Interviewer: The target is the PhoP regulatory network protein YrbL from Loktanella salsilacus.

Target sequence: MKTAPVISVSHLNWISKGYQRLVFIHPNDDKKILKVSYNGEMTDKLLRNAPIADRSNNRHVSREHHVYKKNTRLLAMHPFDAPIPHFFGTIETDIGNADVYEGLFRQDRSKLGLTLEQVILRDLMGRKTLADLNSFVARLDSWNIPVTDLNAKNIAYGFRGNKRVFVLVDGFGDYRRLPLASWSRRIRLQRTSMAYSEIANRLGFVWESNARLFRF

Starting minibinder: MTPEERLEALQRALREAFREAREAYDEAMAELAAQGLPDEEAERRDDELFRQHMRAIRRALRQFYADLEAD

Structure prediction before any mutation:
Amino acid sequence: MKTAPVISVSHLNWISKGYQRLVFIHPNDDKKILKVSYNGEMTDKLLRNAPIADRSNNRHVSREHHVYKKNTRLLAMHPFDAPIPHFFGTIETDIGNADVYEGLFRQDRSKLGLTLEQVILRDLMGRKTLADLNSFVARLDSWNIPVTDLNAKNIAYGFRGNKRVFVLVDGFGDYRRLPLASWSRRIRLQRTSMAYSEIANRLGFVWESNARLFRF
Amino acid sequence: MTPEERLEALQRALREAFREAREAYDEAMAELAAQGLPDEEAERRDDELFRQHMRAIRRALRQFYADLEAD
């Protein structure tokens, strides 16, 4: 690859903060976001001024990249059905390396899509939105995606073109060294069912484990 | 009461509020079904009851978060 210009984000406000990452709207493409990694021990001042080399030690990022490698074919064949954001590679920024993802935004692209928790708390769950949530369950079931933190705060409801969809925006990837333990379909379905049951308990849904869907 | 015991009590209250909302919703849906309304009217009333249920869920969650902040 030819050299790419260093993208300046140090002057921008981050729009979200996740586990060891800051999220920015891509300054040159408002359909994308940048996730910039930082060390968990860094101060806000140090983070803003940290050299690029000091920002490179992120196993979480590496494990996400592996998920995209394992799903390359499905992402190419079924791009609108992807239950995770599209990934566009890693770039250099003035505060460190950043992964470039599809932005799941509200209709106003200046804001990230609501999380499932926020959808409920803002009285936005109707029958159509419930159907969209159950579409997400089915889509995640059909893809080869190990989940590590499937919860209501990591499921975003945002626009992909003119259609609003639920997407798992964080909490996927293989945190464990399980070279012999495959992420078999049975194991993935067991883990997601446990996570969906917890979501249901916390938010007042009913998780129907045999049918693999939420209801009220 | 310890902080852990208080959290558990608040979580139990939330689960009870969810259970009460579920019972009320199930009862209302059974009453709707018994009326034998035309399909269009039944769908409209179904959506109305679903929205009422979702408001009950939201009220329970808001109360839980408010109680969590109080102490």
């Amino acid at each position: 690859m030819k050299t790419a210009p260093v993208i300046s984000v140090s002057h921008l406000n981050w729009i979200s903060k996740g586990y060891q990452r800051l999220v920015f709207i891509h300054p040159n493409d408002d359909k994308k976001i940048l996730k910039v990694s930082y060390n968990g021990e860094m101060t806000d001042k140090l983070l803003r001024n940290a050299p690029i080399a000091d920002r490179s030690n992120n196993r979480h990022v590496s494990r996400e990249h592996h998920v995209y490698k394992k799903n390359t074919r499905l992402l190419a064949m079924h791009p609108f059905d992807a239950p995770i954001p599209h990934f566009f590679g890693t770039i250099e920024t003035d505060i460190g390396n950043a992964d470039v993802y599809e932005g799941l935004f509200r209709q106003d692209r200046s804001k990230l899509g609501l999380t499932l928790e926020q959808v409920i708390l803002r009285d936005l769950m109707g029958r159509k939105t419930l159907a969209d949530l159950n579409s997400f369950v089915a889509r995640l079931d059909s893809w080869n995606i190990p989940v590590t933190d499937l919860n209501a705060k990591n499921i975003a409801y945002g626009f992909r073109g003119n259609k609003r969809v639920f997407v798992l925006v964080d909490g996927f990837g293989d945190y464990r060294r399980l070279p012999l333990a495959s992420w078999s379909r049975r194991i993935r379905l067991q883990r997601t069912s446990m996570a969906y049951s917890e979501i249901a308990n916390r938010l007042g849904f009913v998780w129907e484990s045999n049918a693999r869907l939420f209801r009220f | 009461m310890t902080p852990e015991e208080r959290l558990e009590a608040l979580q139990r209250a939330l689960r009870e509020a969810f259970r009460e909302a579920r019972e009320a919703y199930d009862e209302a849906m059974a009453e709707l079904a018994a009326q034998g309304l035309p399909d269009e009217e039944a769908e409209r009333r179904d959506d109305e009851l679903f929205r009422q249920h979702m408001r009950a869920i939201r009220r329970a969650l808001r109360q839980f978060y408010a109680d969590l902040e109080a102490d």

Every structure and binding outcome here comes from prediction, not measurement.

The first round makes the replacements M54R, R58K and L61I in the binder's second helix. What happens?

Designer: M54 rests against target M125 and F216, R58 against L121 and D123, and L61 against L121 and L203. Predicted binding is reduced, and no reliable pose emerges. Putting a charge against two nonpolar residues may be costly. The starting design remains the parent sequence.

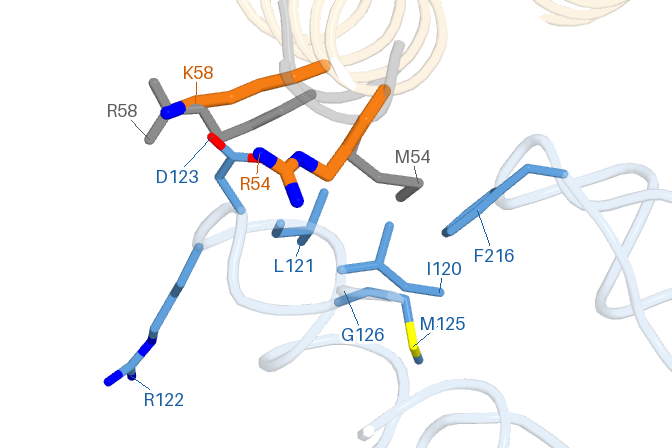
M54R and R58K near target L121, D123, M125 and F216, with old side chains gray, new ones orange and target residues blue. In every panel, a dashed line is a polar contact in that particular model; some don't hold up in repeat predictions, and the text doesn't count them.

Interviewer: What about F18T, M54Y and R58K?

Designer: F18, in the first helix, lies on target R202, L203 and G204, while M54 and R58 sit around target M125 and L121. Predicted binding is greatly reduced. Threonine probably covers too little surface, and tyrosine may crowd position 54.

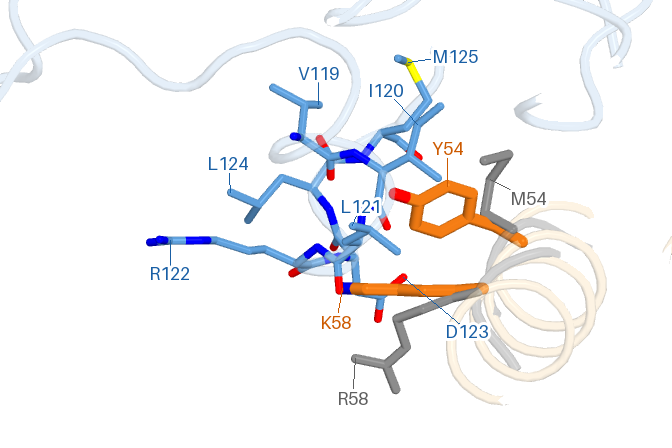
M54Y and R58K near target L121, D123 and M125.

Interviewer: And L14N, R22L and D47Q?

Designer: L14 grazes target R202, and D47 grazes R127. R22 contacts target V206 and F216, hydrogen bonding to the latter's backbone. This round leaves predicted binding much reduced. Leucine cannot make that bond, which is one possible cause.

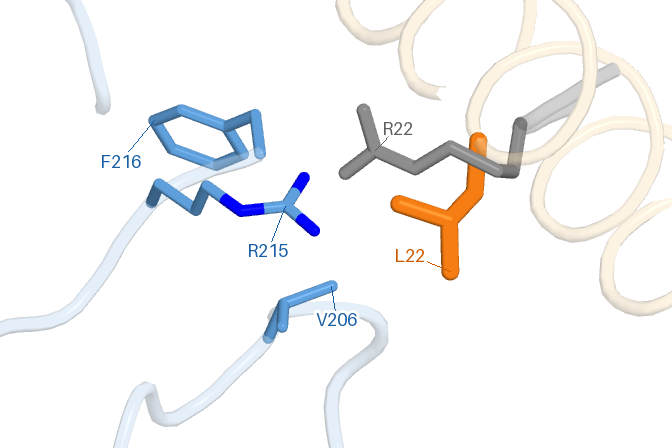
R22L beside target V206, R215 and F216.

Interviewer: How do F18M, Y25T and M29Y fare?

Designer: F18 covers target R202 through G204. Y25 hydrogen bonds to target R127 and touches F216, while M29 only brushes R127. Predicted binding is reduced, with no trustworthy pose. Removing two aromatic rings plausibly costs packing.

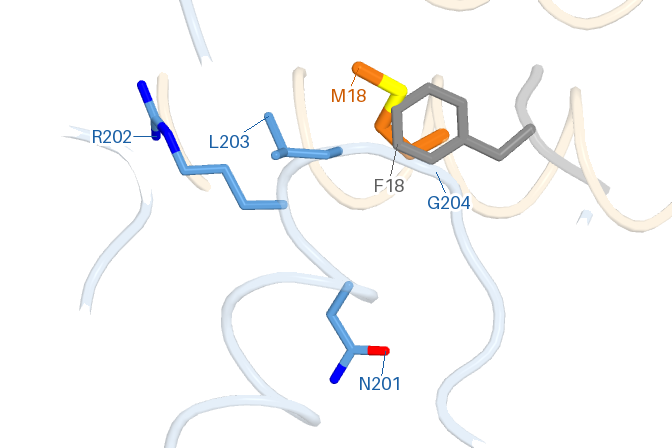
F18M beside target N201 through G204.

Interviewer: What do L14R, D39S and D46S do?

Designer: L14 has only slight contact with target R202, D39 has no stable partner, and D46 forms a salt bridge with target R127. Predicted binding is greatly improved, and this becomes the parent sequence.

R14 now packs against target R202. S46 hydrogen bonds to target R127, and the binder's D47 takes over the salt bridge, while Y25 loses its bond to that arginine. The new arrangement may suit R127 better, though the gain belongs to all three replacements together.

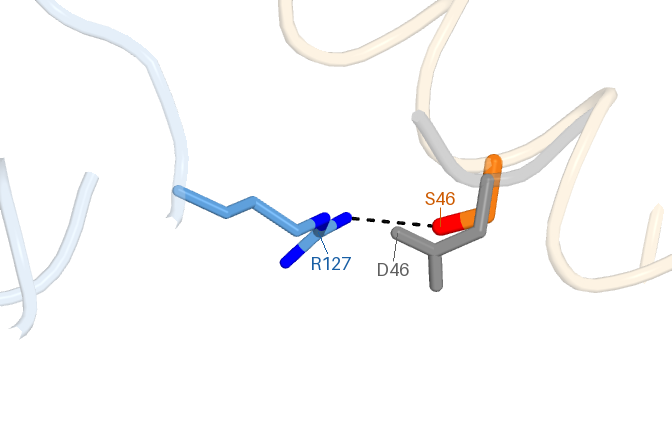
D46S beside target R127.

Interviewer: On that parent, what about R22L and Y25I?

Designer: Here R22 leans on target V206, and Y25 on F216. The pair leaves predicted binding sharply reduced. Both new residues are nonpolar, so greasiness alone seems insufficient here, and the reach of the longer side chains may matter.

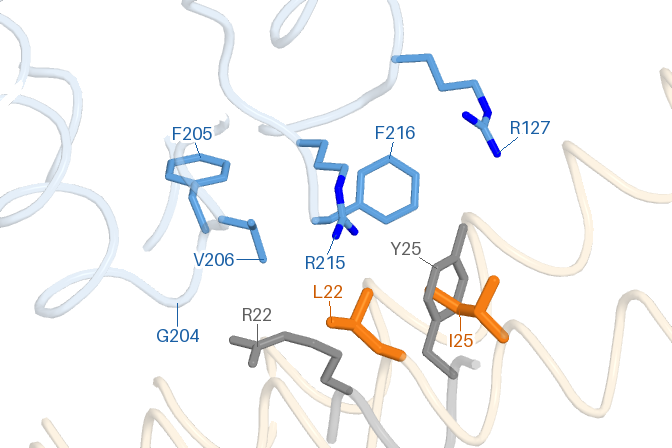
R22L and Y25I near target R127, V206 and F216.

Interviewer: And L61Y with Y65K?

Designer: L61 nestles among target I120, L121 and L203. Y65 touches target L121 and hydrogen bonds to E117. Predicted binding is greatly reduced. Lysine could in principle pair with E117, but it lacks the ring, and tyrosine may be too bulky at 61.

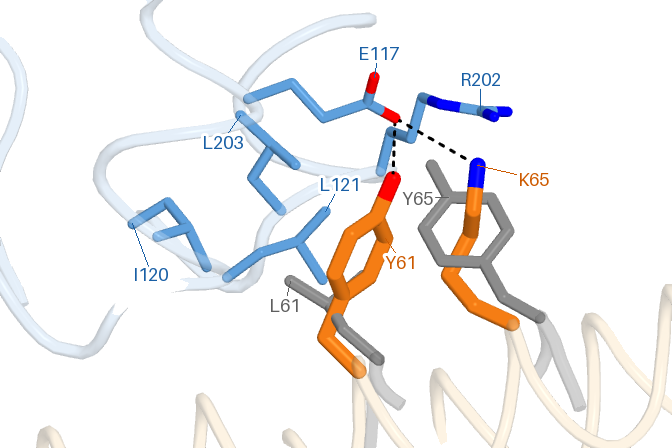
L61Y and Y65K near target E117, I120, L121 and L203.

Interviewer: What comes of M54L, A66E and E69A?

Designer: In this parent, M54 contacts only target M125, while A66 and E69 make no lasting contact. Predicted binding is improved, so all three are kept. L54 touches both target M125 and F216. Its branched tip may fill that nonpolar space better, though the other two replacements could contribute indirectly.

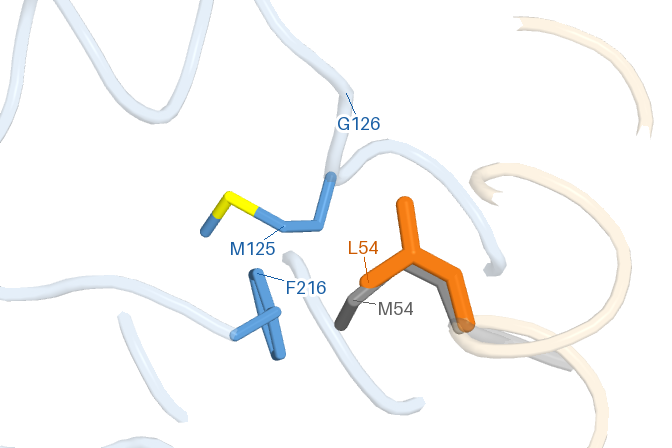
M54L beside target M125, G126 and F216.

Interviewer: How about R22Q, F50Y and L54I?

Designer: R22 contacts target V206 and F216, bonds to the F216 backbone, and sits near the like-charged R215. F50 lies against target G126, R127 and F216, and L54 against M125 and F216. Together the replacements leave predicted binding far reduced. The added hydroxyl at 50 or the shifted branch at 54 may spoil a close fit.

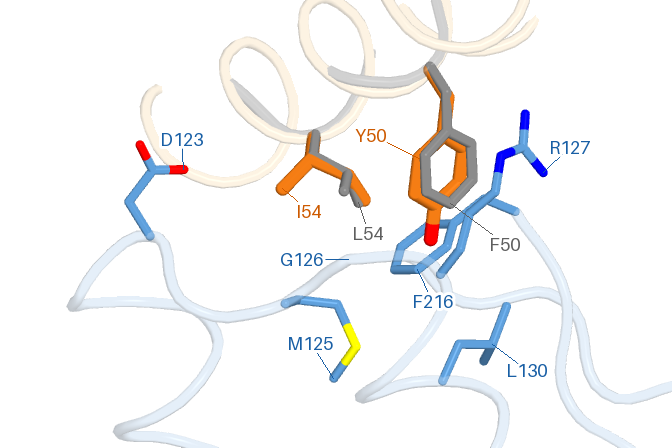
F50Y and L54I near target M125, G126, R127 and F216.

Interviewer: And F18H with F50W?

Designer: F18 sits over target R202 through G204, and F50 over G126, R127 and F216. Predicted binding is strongly reduced. Both positions stay aromatic, so the kind of ring probably matters: histidine is smaller and more polar, and tryptophan is bulkier.

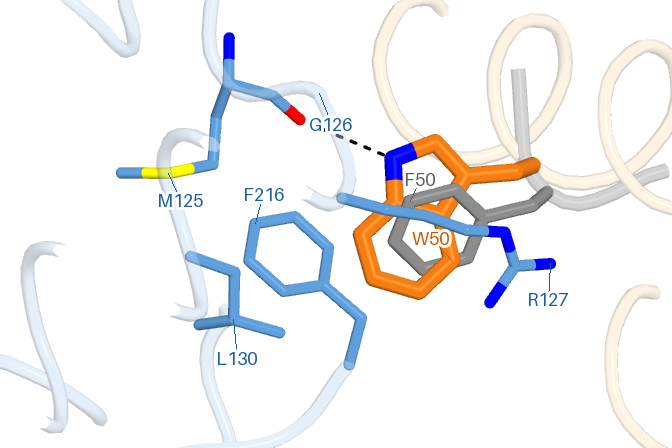
F50W near target G126, R127, L130 and F216.

Interviewer: What happens with F50N, R58Q and L61F?

Designer: These run along the second helix, with F50 by target R127 and F216, R58 by L121 and D123, and L61 by I120, L121 and L203. Again predicted binding is greatly reduced. Asparagine gives up a nonpolar face, glutamine drops a charge near an aspartate, and phenylalanine may crowd its neighbors.

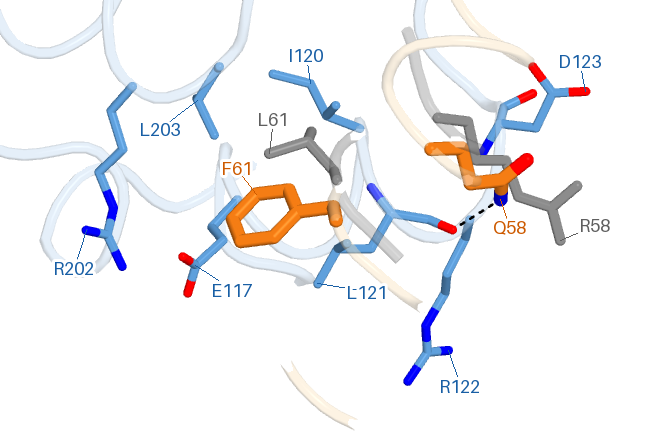
R58Q and L61F near target I120, L121, D123 and L203.

Interviewer: And R14Q, R55G and R58Q?

Designer: R14 rests on target R202, R55 skims D123, and R58 contacts L121 and D123. Predicted binding is much reduced. Two positive charges disappear near the acidic D123, and glycine may also loosen the helix.

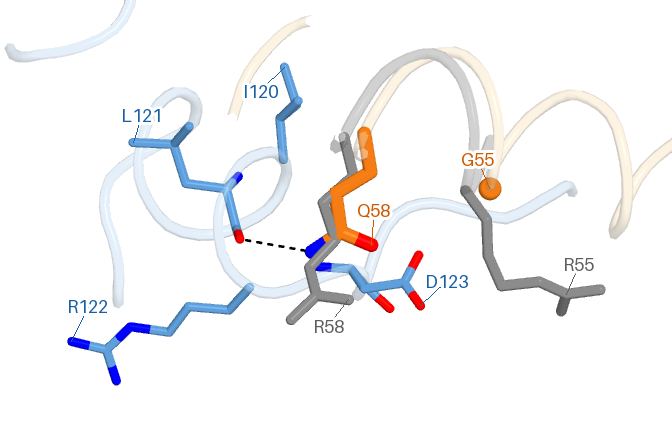
R55G and R58Q near target L121 through D123.

Interviewer: What about A24R and D26Q?

Designer: Both are in the first helix, and neither holds a contact with the target. Predicted binding is improved, giving a new parent sequence. The new residues make no steady contacts either. The binder's R22 no longer sits close to target R215, which might ease repulsion, but the contacts do not really explain the gain.

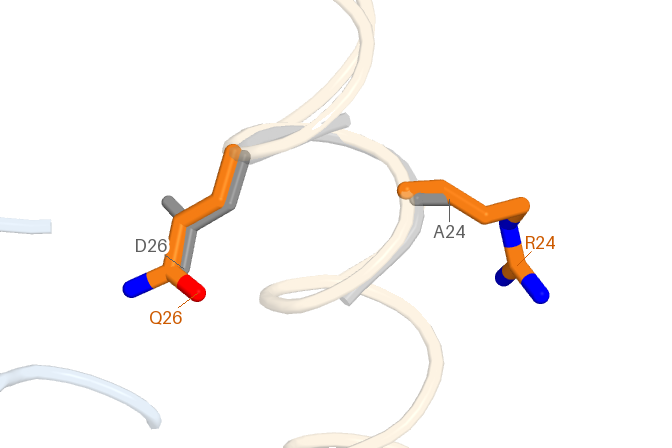
A24R and D26Q, with no target residue close enough to draw.

Interviewer: How do L61I, R62A and Y65F turn out?

Designer: L61 touches target L121 and L203, and R62 hydrogen bonds to the L121 backbone. Y65 contacts target L121 and E117, bonding to the latter. Predicted binding is greatly reduced. Neither alanine nor phenylalanine can make those side-chain hydrogen bonds, and isoleucine may fit less well than leucine.

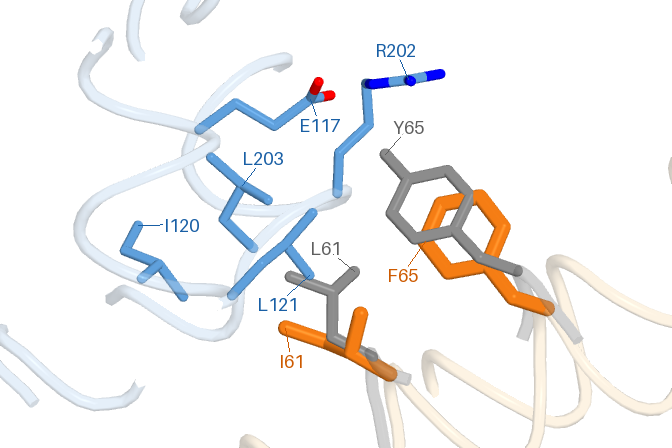
L61I and Y65F near target E117, L121 and L203.

Interviewer: And R14D, F18T and I57V?

Designer: All three meet one stretch of the target: R14 at R202, F18 across R202 through G204, and I57 at G204. With these, predicted binding is sharply reduced. Aspartate might seem a natural partner for R202, but every side chain shrinks, probably leaving that surface poorly covered.

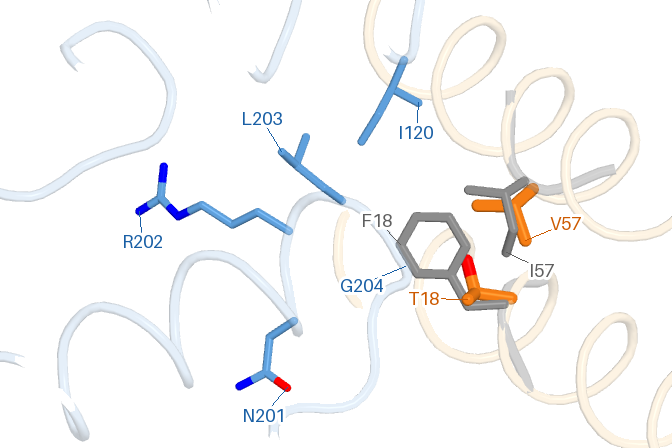
F18T and I57V near target R202, L203 and G204.

Interviewer: What about F18Y, H53L and R62I?

Designer: F18 lies on target R202 through G204, H53 touches F216, and R62 bonds to the L121 backbone. Predicted binding is improved, and the replacements are kept.

Y18 retains its packing and adds a hydrogen bond to the target R202 backbone. L53 rests on target F216, now joined by the binder's I57. I62 barely reaches target L121, but the binder's R58 picks up the backbone bond there, losing a salt bridge with D123. The extra bond at 18 and more nonpolar cover for F216 are plausible reasons, though neither is tested alone.

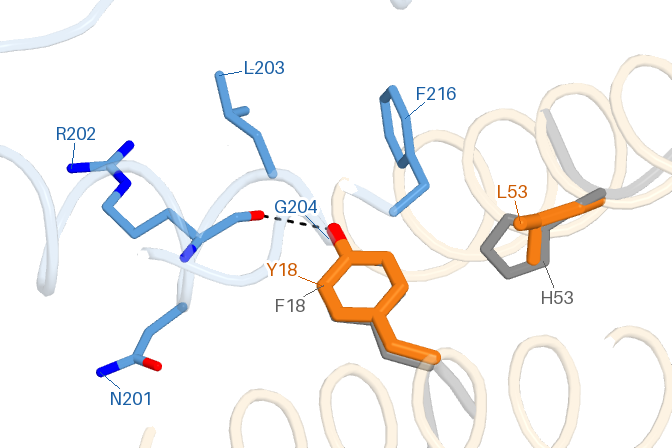
F18Y and H53L near target R202, L203, G204 and F216.

Interviewer: Which design is best overall?

Designer: That one. It carries L14R, F18Y, A24R, D26Q, D39S, D46S, H53L, M54L, R62I, A66E and E69A. Predicted binding is greatly improved over the start, and the modelled interface is confident.

Final sequence: MTPEERLEALQRARREAYREARERYQEAMAELAAQGLPSEEAERRSDELFRQLLRAIRRALIQFYEDLAAD

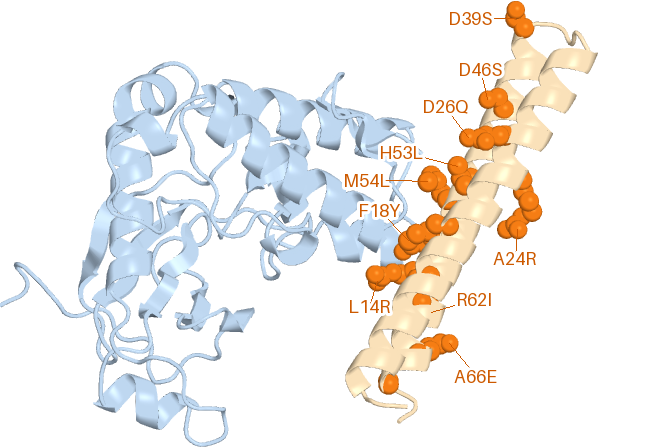
The final complex, with the target pale blue, the binder pale orange and side chains that differ from the start as orange spheres.

Interviewer: So what does this target want from a binder?

Designer: The predictions favor a nonpolar center, with binder F50, L53, L54 and I57 gathered around target F216, and L61 against L121. Position 18 suits phenylalanine or tyrosine lying over target R202 through G204, with tyrosine also bonding to the backbone.

Around that center, they favor polar partners: binder S46 and D47 for target R127, and Y65 for E117. Long arginines serve at 14, packing against target R202, and at 22 and 58, bonding to the backbones of target G204 and L121.

They disfavor losing the six-membered ring at 18, changing F50 or L61, shortening R22 or R58, removing the tyrosine at 65, and putting arginine, tyrosine or isoleucine at 54. Every round combines replacements, and none of the poorer variants yields a dependable pose, so these cautions apply most firmly to the combinations tried.